User: The binder covers an exposed strand, a nearby loop and a helical patch on CinA, the competence/damage-inducible domain protein from Oxalobacter.

The target sequence, possibly a single domain, is: MTPYELAQRIGFLLSQKKLKLAIVESCTGGSLAKLVTDVPGASEWFDCGFITYSNESKIRSVNVPEELIAQNGAVSQKVALAMAKGGLDVTNADIVISTTGIAGPDGGSLEKPVGTVCFGFATKESYFSTDKQLFDGDRSKIREKSVIYSLECLCNYLETGHF

The starting minibinder, 87 residues long, is: MKTIIIEIDGIEYEVDIEPFKPANPNYTGVSVRIRYKDKNGERYDIRDQYYRDKDGKYFLYDGNNYKEIPEGSVDSQIAKRAFEEVE

The two are predicted to dock like this:
């Protein structure tokens, strides 16, 4: 399934279930929101997207606690979850996906190398989940893989109830 | 991988545990997947990684530093039990 076909499938499932999606991006820079809105008719099931690229924007726009960033770093599963939960609180969406990671070429560290990407998932049925992946490739490839992975998780949730 | 159940303050945490080797050899590591329902009925499926130094203290990694986990916190209690299971 191509990334576009995956987005089409997700749009179909969201429409069928009468659910709305919002997205809170950092390292993916808007490319996740771009892919889902490539699908004609996305306004039926896509509410909005945030590009919370700075730590301050995570705090200001989607209510991520400042101390959570200080203790865990912005690239962490705890902050990814807070981004998704904050997105759920400030939008009309039923499901929020978040991404925060290190696309490179700089920014990696000893235990969080370039390619580390964290994901948050929050639903209005009070189900909250996280994941972390380590992707290979350059900046563009890491961002692309992050977009695809987050949509694969969403599709799995819509089909099975688990991210 | 091992799965254990930990009760903290009336909440039951189901924890999957897998040891890993941190990049810094002065630490040992465990990856955890923590599933629980909080007192408000919210369901969580959270993943994290805990680090332990040679003095037996527990840490999270923030991207620059190993930050000590406060004693008595939920993270600290889960980390203690998780490291006991892999030793």
């Amino acid at each position: 399934m191509t990334p576009y076909e995956l987005a089409q499938r997700i749009g179909f499932l969201l429409s069928q279930k009468k659910l709305k999606l919002a997205i809170v991006e950092s390292c993916t820079g808007g490319s996740l929101a771009k892919l889902v809105t490539d699908v004609p008719g996305a306004s039926e099931w896509f509410d909005c997207g945030f590009i919370t690229y700075s730590n301050e924007s995570k705090i200001r726009s989607v209510n991520v606690p400042e101390e959570l960033i200080a203790q865990n770093g912005a690239v962490s599963q705890k902050v990814a979850l807070a981004m998704a939960k904050g997105g759920l609180d400030v939008t009309n969406a039923d499901i929020v996906i978040s991404t925060t990671g290190i696309a490179g070429p700089d920014g990696g560290s000893l235990e969080k190398p370039v390619g580390t990407v964290c994901f948050g998932f929050a639903t209005k049925e009070s189900y909250f989940s996280t994941d972390k992946q380590l992707f290979d490739g350059d900046r563009s490839k890491i961002r692309e893989k992050s977009v695809i992975y987050s949509l694969e998780c969403l599709c799995n949730y819509l089909e099975t109830g688990h991210f | 991988m091992k799965t254990i159940i930990i009760e903290i303050d009336g909440i039951e945490y189901e924890v999957d545990i897998e040891p890993f080797k941190p990049a810094n050899p002065n630490y040992t590591g465990v990856s955890v997947r923590i599933r629980y329902k909080d007192k408000n009925g919210e369901r969580y499926d959270i993943r994290d990684q805990y680090y332990r130094d040679k003095d037996g203290k527990y840490f999270l990694y923030d991207g620059n530093n190993y930050k000590e986990i406060p004693e008595g916190s939920v993270d600290s209690q889960i980390a203690k039990r998780a490291f006991e299971e892999v030793e």

How do they fit together?

Reply: Binder residues 42–49 run along target strand S126–K132. Binder A23, N24, Y51, Y61 and Y66 meet target loop S109–K112, while other side chains reach the helices. All structures and outcomes here are computed, so experiments might show something different.

User: The first candidate is R43I+I46M+Y61W+K67R. R43 pairs with the target strand, I46 grazes it, Y61 hydrogen-bonds to the target loop, and K67 to target A70's backbone. What happens?

Reply: The modelled interaction gets much weaker. I43 keeps the pairing and M46 adds packing, but W61 and R67 lose their predecessors' hydrogen bonds. Those losses may matter, though no edit is isolated.

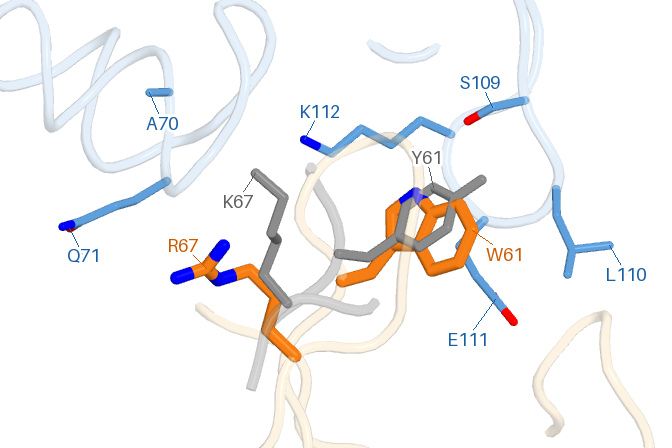
Y61W and K67R with target A70, Q71 and S109–K112; old side chains are gray, new ones orange and target residues blue. These views use one predicted model apiece and draw its polar contacts as dashes; the text follows the consensus of the predictions, so the two can differ.

User: What about A23V+Y44F+Y51K+Y66K? A23, Y51 and Y66 meet the target loop, while Y44 touches target L81 and F128 and hydrogen-bonds to K85.

Reply: This is predicted to be strongly deleterious. K51 forms a salt bridge with target E111, but V23 and K66 lose hydrogen bonds to it. F44, lacking a hydroxyl, keeps only F128. The new charge pair apparently cannot offset these losses.

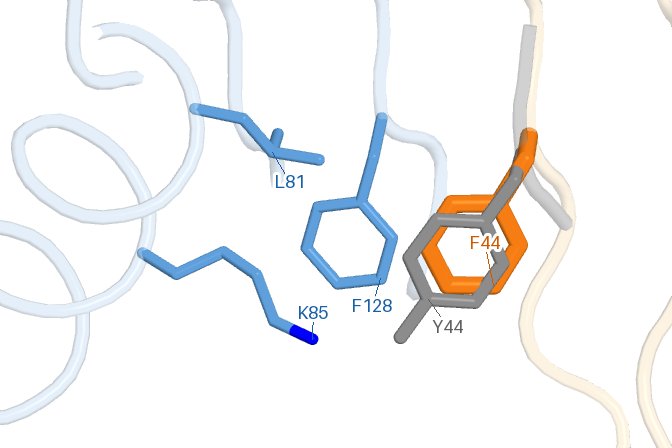
Y44F with target L81, K85 and F128.

User: And K67I alone, replacing the lysine that bonds to target A70's backbone?

Reply: The modelled interaction weakens greatly. I67 makes no lasting contact, and binder D62 leaves target N72. An exposed backbone carbonyl probably favors a hydrogen-bond donor, which isoleucine's side chain lacks.

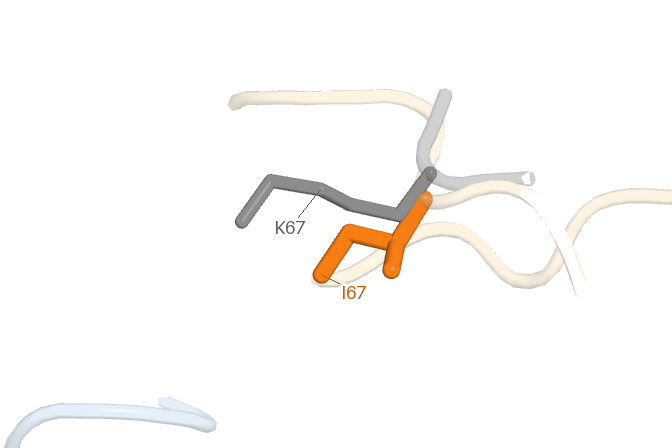
K67I, with the old binder overlaid on the new pose and no target residue near enough to draw.

User: D48 forms a salt bridge with target K78. How does D48S fare?

Reply: The prediction is strongly deleterious. S48 loses touch with the target and the binder repositions. Serine is short and uncharged, so the missing charge pair is a plausible cause.

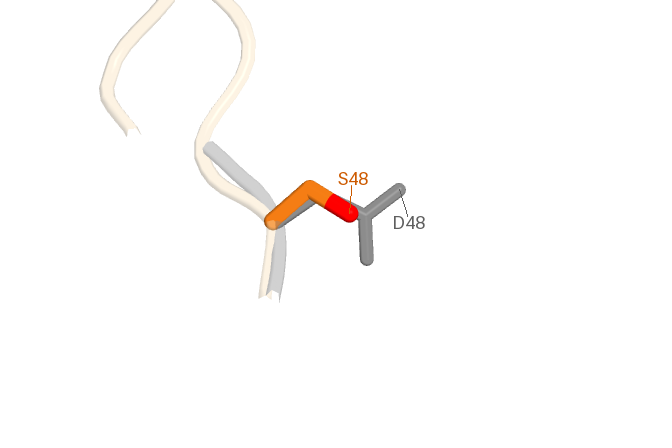
D48S, with the old binder overlaid on the new pose and no target residue in drawing range.

User: E42 forms a salt bridge with target K85 and rests against S126 and F128. What does E42L do?

Reply: It makes the modelled interaction weaker. Leucine keeps the packing but loses the salt bridge. A purely hydrophobic side chain may be a poor neighbor for the target's lysine.

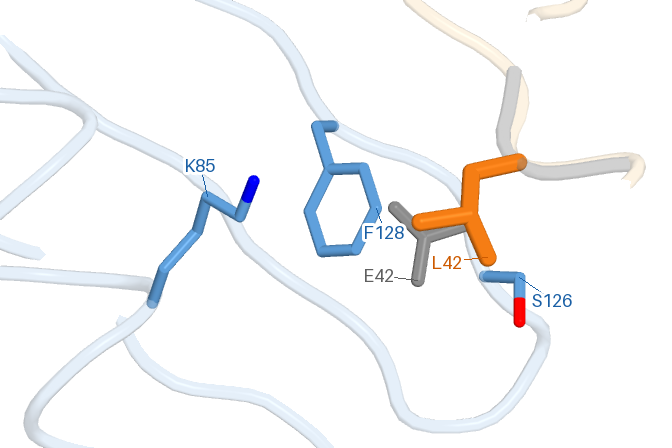
E42L with target K85, S126 and F128.

User: Y66 lies against target E111 and hydrogen-bonds to it. What about Y66L?

Reply: A much weaker interaction is predicted. L66 does not engage the target, the binder moves, and A23 and N24 lose loop contacts. Leucine probably suits this spot poorly because it offers the glutamate no polar partner.

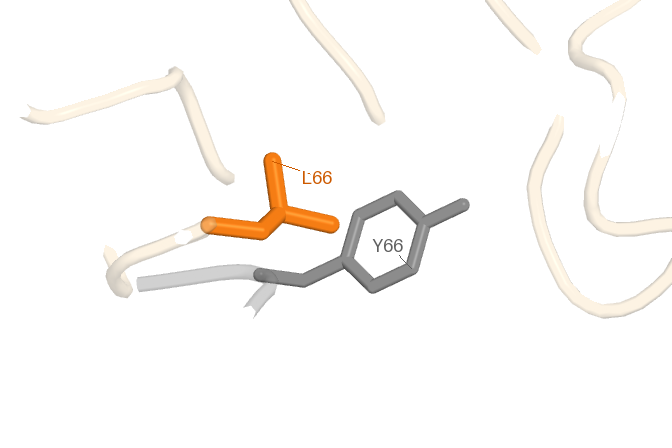
Y66L, with the old binder overlaid on the new pose and no target residue close enough to show.

User: Next is N24H+Y51R. N24 touches target L110 and bonds to E111 through its backbone, and Y51 leans on E111. What follows?

Reply: The pair is predicted to be strongly deleterious. The binder shifts, and neither new residue holds the target. A positive charge evidently does not guarantee pairing with E111, though either edit could be responsible.

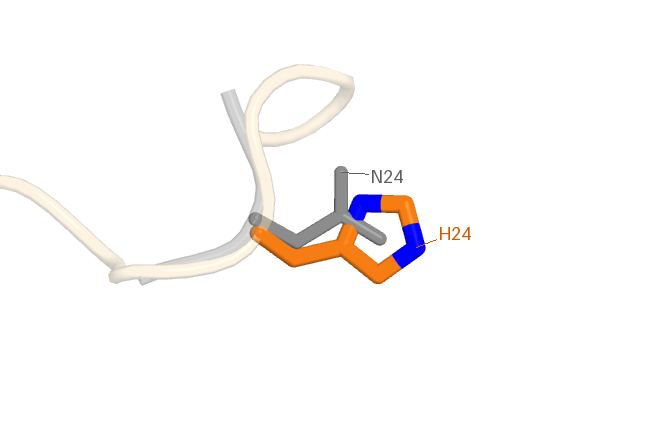
N24H, with the old binder overlaid on the new pose and no target residue near enough to draw.

User: What if K67A replaces the donor to target A70's backbone?

Reply: The modelled interaction gets far weaker. A67 makes no stable contact, and binder N24 and Y61 lose part of their hold on the target loop. Alanine and isoleucine differ in size, so their shared lack of a donor is the likelier explanation.

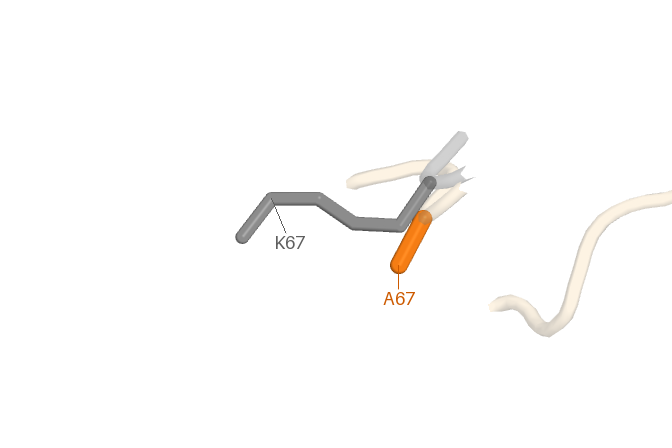
K67A, with the old binder overlaid on the new pose and no target residue in drawing range.

User: Consider R43K+Y51L+Y61M+Y66W. R43 pairs with the target strand, and the tyrosines all touch target E111. How does that go?

Reply: It is predicted to be highly deleterious. K43 preserves the pairing, but the binder moves, L51 and W66 disengage, and M61 merely brushes target K132. Losing the tyrosines' loop contacts together probably accounts for much of the drop.

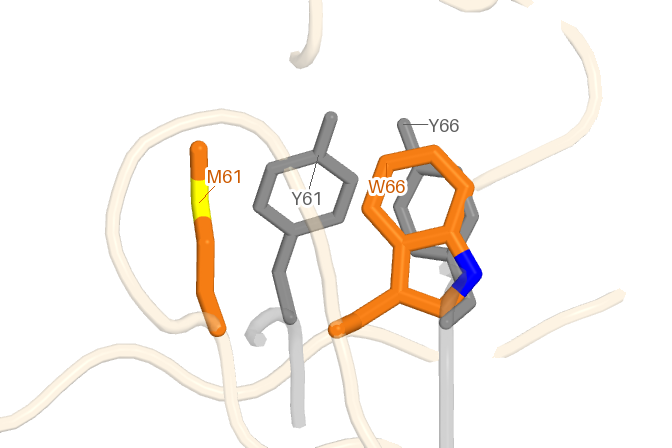
Y61M and Y66W, with the old binder overlaid on the new pose and no target residue close enough to show.

User: And A23I+Y44E+L60Y+Y61H? A23 and Y61 contact the target loop, Y44 touches target L81, K85 and F128, and L60 grazes target N72 and K78.

Reply: The modelled interaction becomes much weaker. The binder cannot be placed reliably, so there are no new contacts to interpret. Replacing both well-connected tyrosines may contribute.

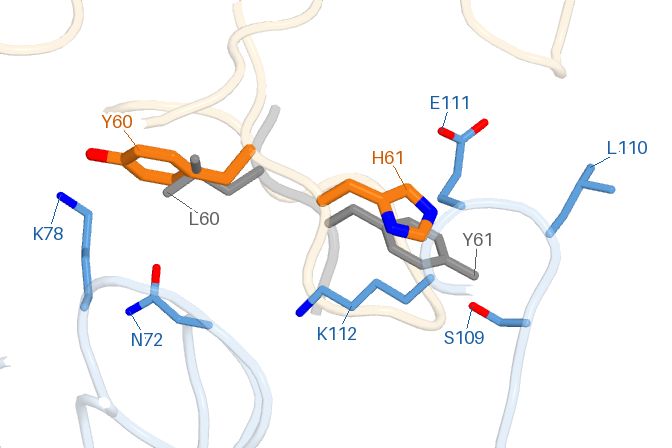
Y61H and L60Y with target N72, K78 and S109–K112.

User: How about R43S+D48N? R43 pairs with the target strand and lies against Y127, while D48 pairs with target K78.

Reply: These edits are predicted to be strongly deleterious, and the binder's placement becomes uncertain. Asparagine lacks aspartate's charge, echoing D48S, but the shorter side chain at 43 could also matter.

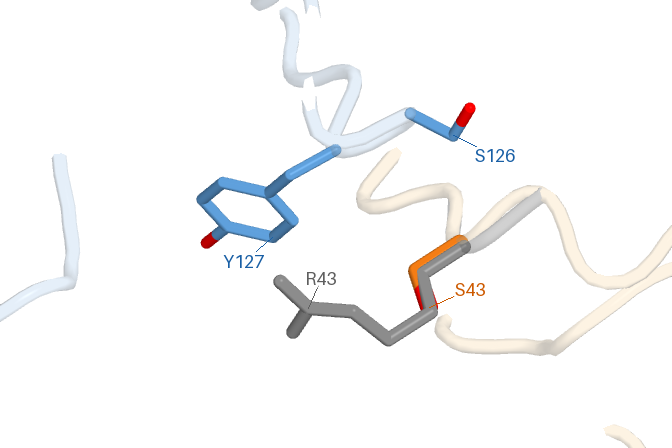
R43S with target S126 and Y127.

User: Then comes R43E+Y44W+D48A+L60R. R43 and Y44 sit along the target strand, D48 pairs with target K78, and L60 skims it. What is the outcome?

Reply: The modelled interaction is far weaker, with no dependable binding arrangement. Position 48 again loses its charge, and R60 might repel K78, but the causes cannot be separated.

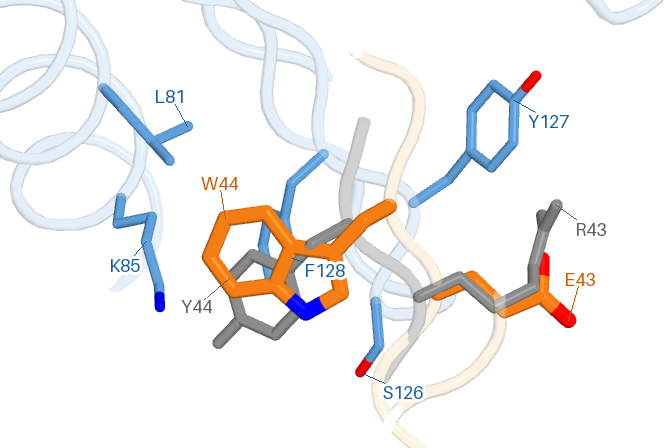
R43E and Y44W with target L81, K85 and S126–F128.

User: What about E42H+Y66Q? E42 has its salt bridge to target K85, and Y66 its hydrogen bond to target E111.

Reply: The modelled interaction gets stronger, and this replaces the starting design as the current lead. Both bonds disappear, though H42 still touches target S126 and F128, and Q66 touches E111. The binder shifts, giving up loop contacts while R47 gains hydrogen bonds with the backbones of target T130 and F163. Unlike leucine, both replacements are polar, which may help, but neither can be credited alone.

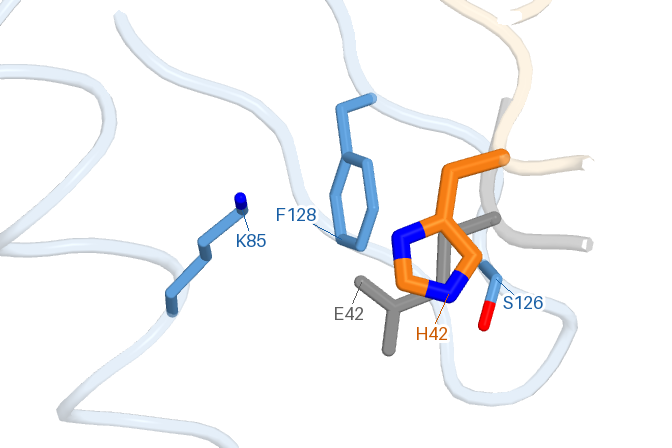
E42H with target K85, S126 and F128.

User: On that lead, R33 only brushes target H162 and F163. What does R33E do?

Reply: It is predicted to be beneficial and is carried forward. E33 has no persistent contact, but binder R47 gains a salt bridge with target D131, and D62 meets target L134. The effect seems indirect, perhaps electrostatic, and the contacts do not settle it.

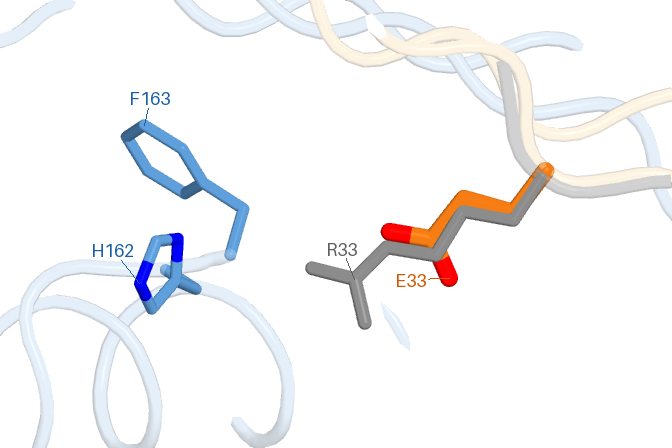
R33E with target H162 and F163.

User: Next is R47Q+D62S+N64M+N65G. R47 bonds to the target strand, including D131, and to F163. D62 touches target L134, N64 pairs with target L110's backbone, and N65 grazes L110. How does it compare?

Reply: The modelled interaction weakens, so the current lead stays. Q47 keeps the strand pairing but loses the salt bridge and the F163 bond. S62 makes only glancing contacts, while M64 and G65 change little. The losses at 47 and 62 may go uncompensated.

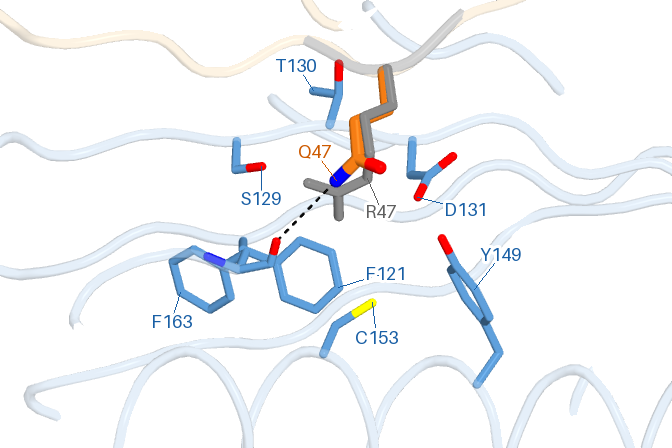
R47Q with nearby target residues including T130, D131 and F163.

User: And R47Q+D62N+Q66Y+K67N? R47 and D62 have those same contacts, while Q66 and K67 have no consistent target partner in the current lead.

Reply: This combination is predicted to be beneficial and becomes the current lead. Q47 hydrogen-bonds to target D131, N62 to target A70's backbone, and N67 to the backbones of A70 and Q71. The binder shifts, and Y66, A23 and N24 regain the target loop. Holding helix, loop and strand together plausibly explains the gain. R47Q appears in both a weaker and a stronger candidate, so its own effect is unclear.

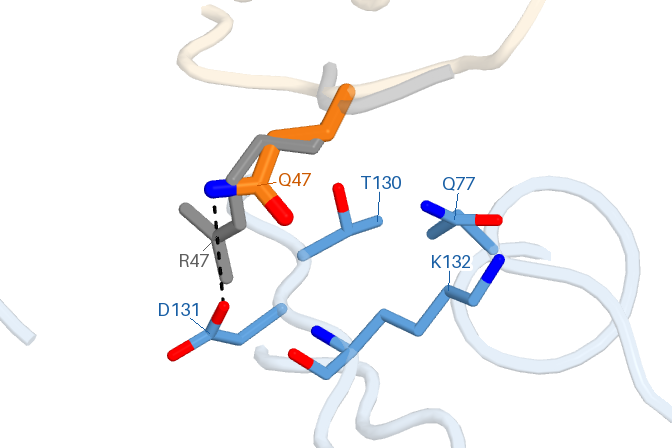
R47Q with target Q77 and T130–K132, the old binder overlaid on the new pose.

User: Which design is best overall?

Reply: That last candidate, whose modelled interaction is much stronger than the start's and whose interface is confidently predicted. It carries R33E+E42H+R47Q+D62N+K67N, with tyrosine restored at 66.

Its sequence is: MKTIIIEIDGIEYEVDIEPFKPANPNYTGVSVEIRYKDKNGHRYDIQDQYYRDKDGKYFLYNGNNYNEIPEGSVDSQIAKRAFEEVE

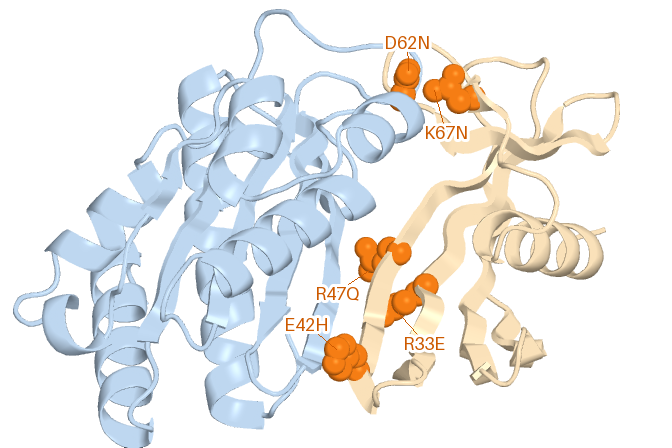
The final complex, with the target pale blue, the binder pale orange and side chains differing from the start as orange spheres.

User: What does this target want from a binder?

Reply: The predictions favor a binder strand whose backbone, at 43 and 45, pairs with target S126–T130. Along it, they favor Y44 against target L81, F128 and K85, an acidic residue at 48 for target K78, and a hydrogen-bonding side chain at 47 for target D131. Histidine at 42 and glutamate at 33 complete the best design.

At the target loop, they favor tyrosines at 51, 61 and 66, supported by A23 and N24, although glutamine at 66 is tolerated alongside H42. At target A70–N72, they favor donors such as asparagine at 62 and 67. The evidence for 23, 24, 44, 47, 51, 61 and 62 comes only from combined edits, so it is less certain.

The clearest things to avoid, by these predictions, are nonpolar replacements such as leucine at 42 or 66 and isoleucine or alanine at 67, and losing the negative charge at 48.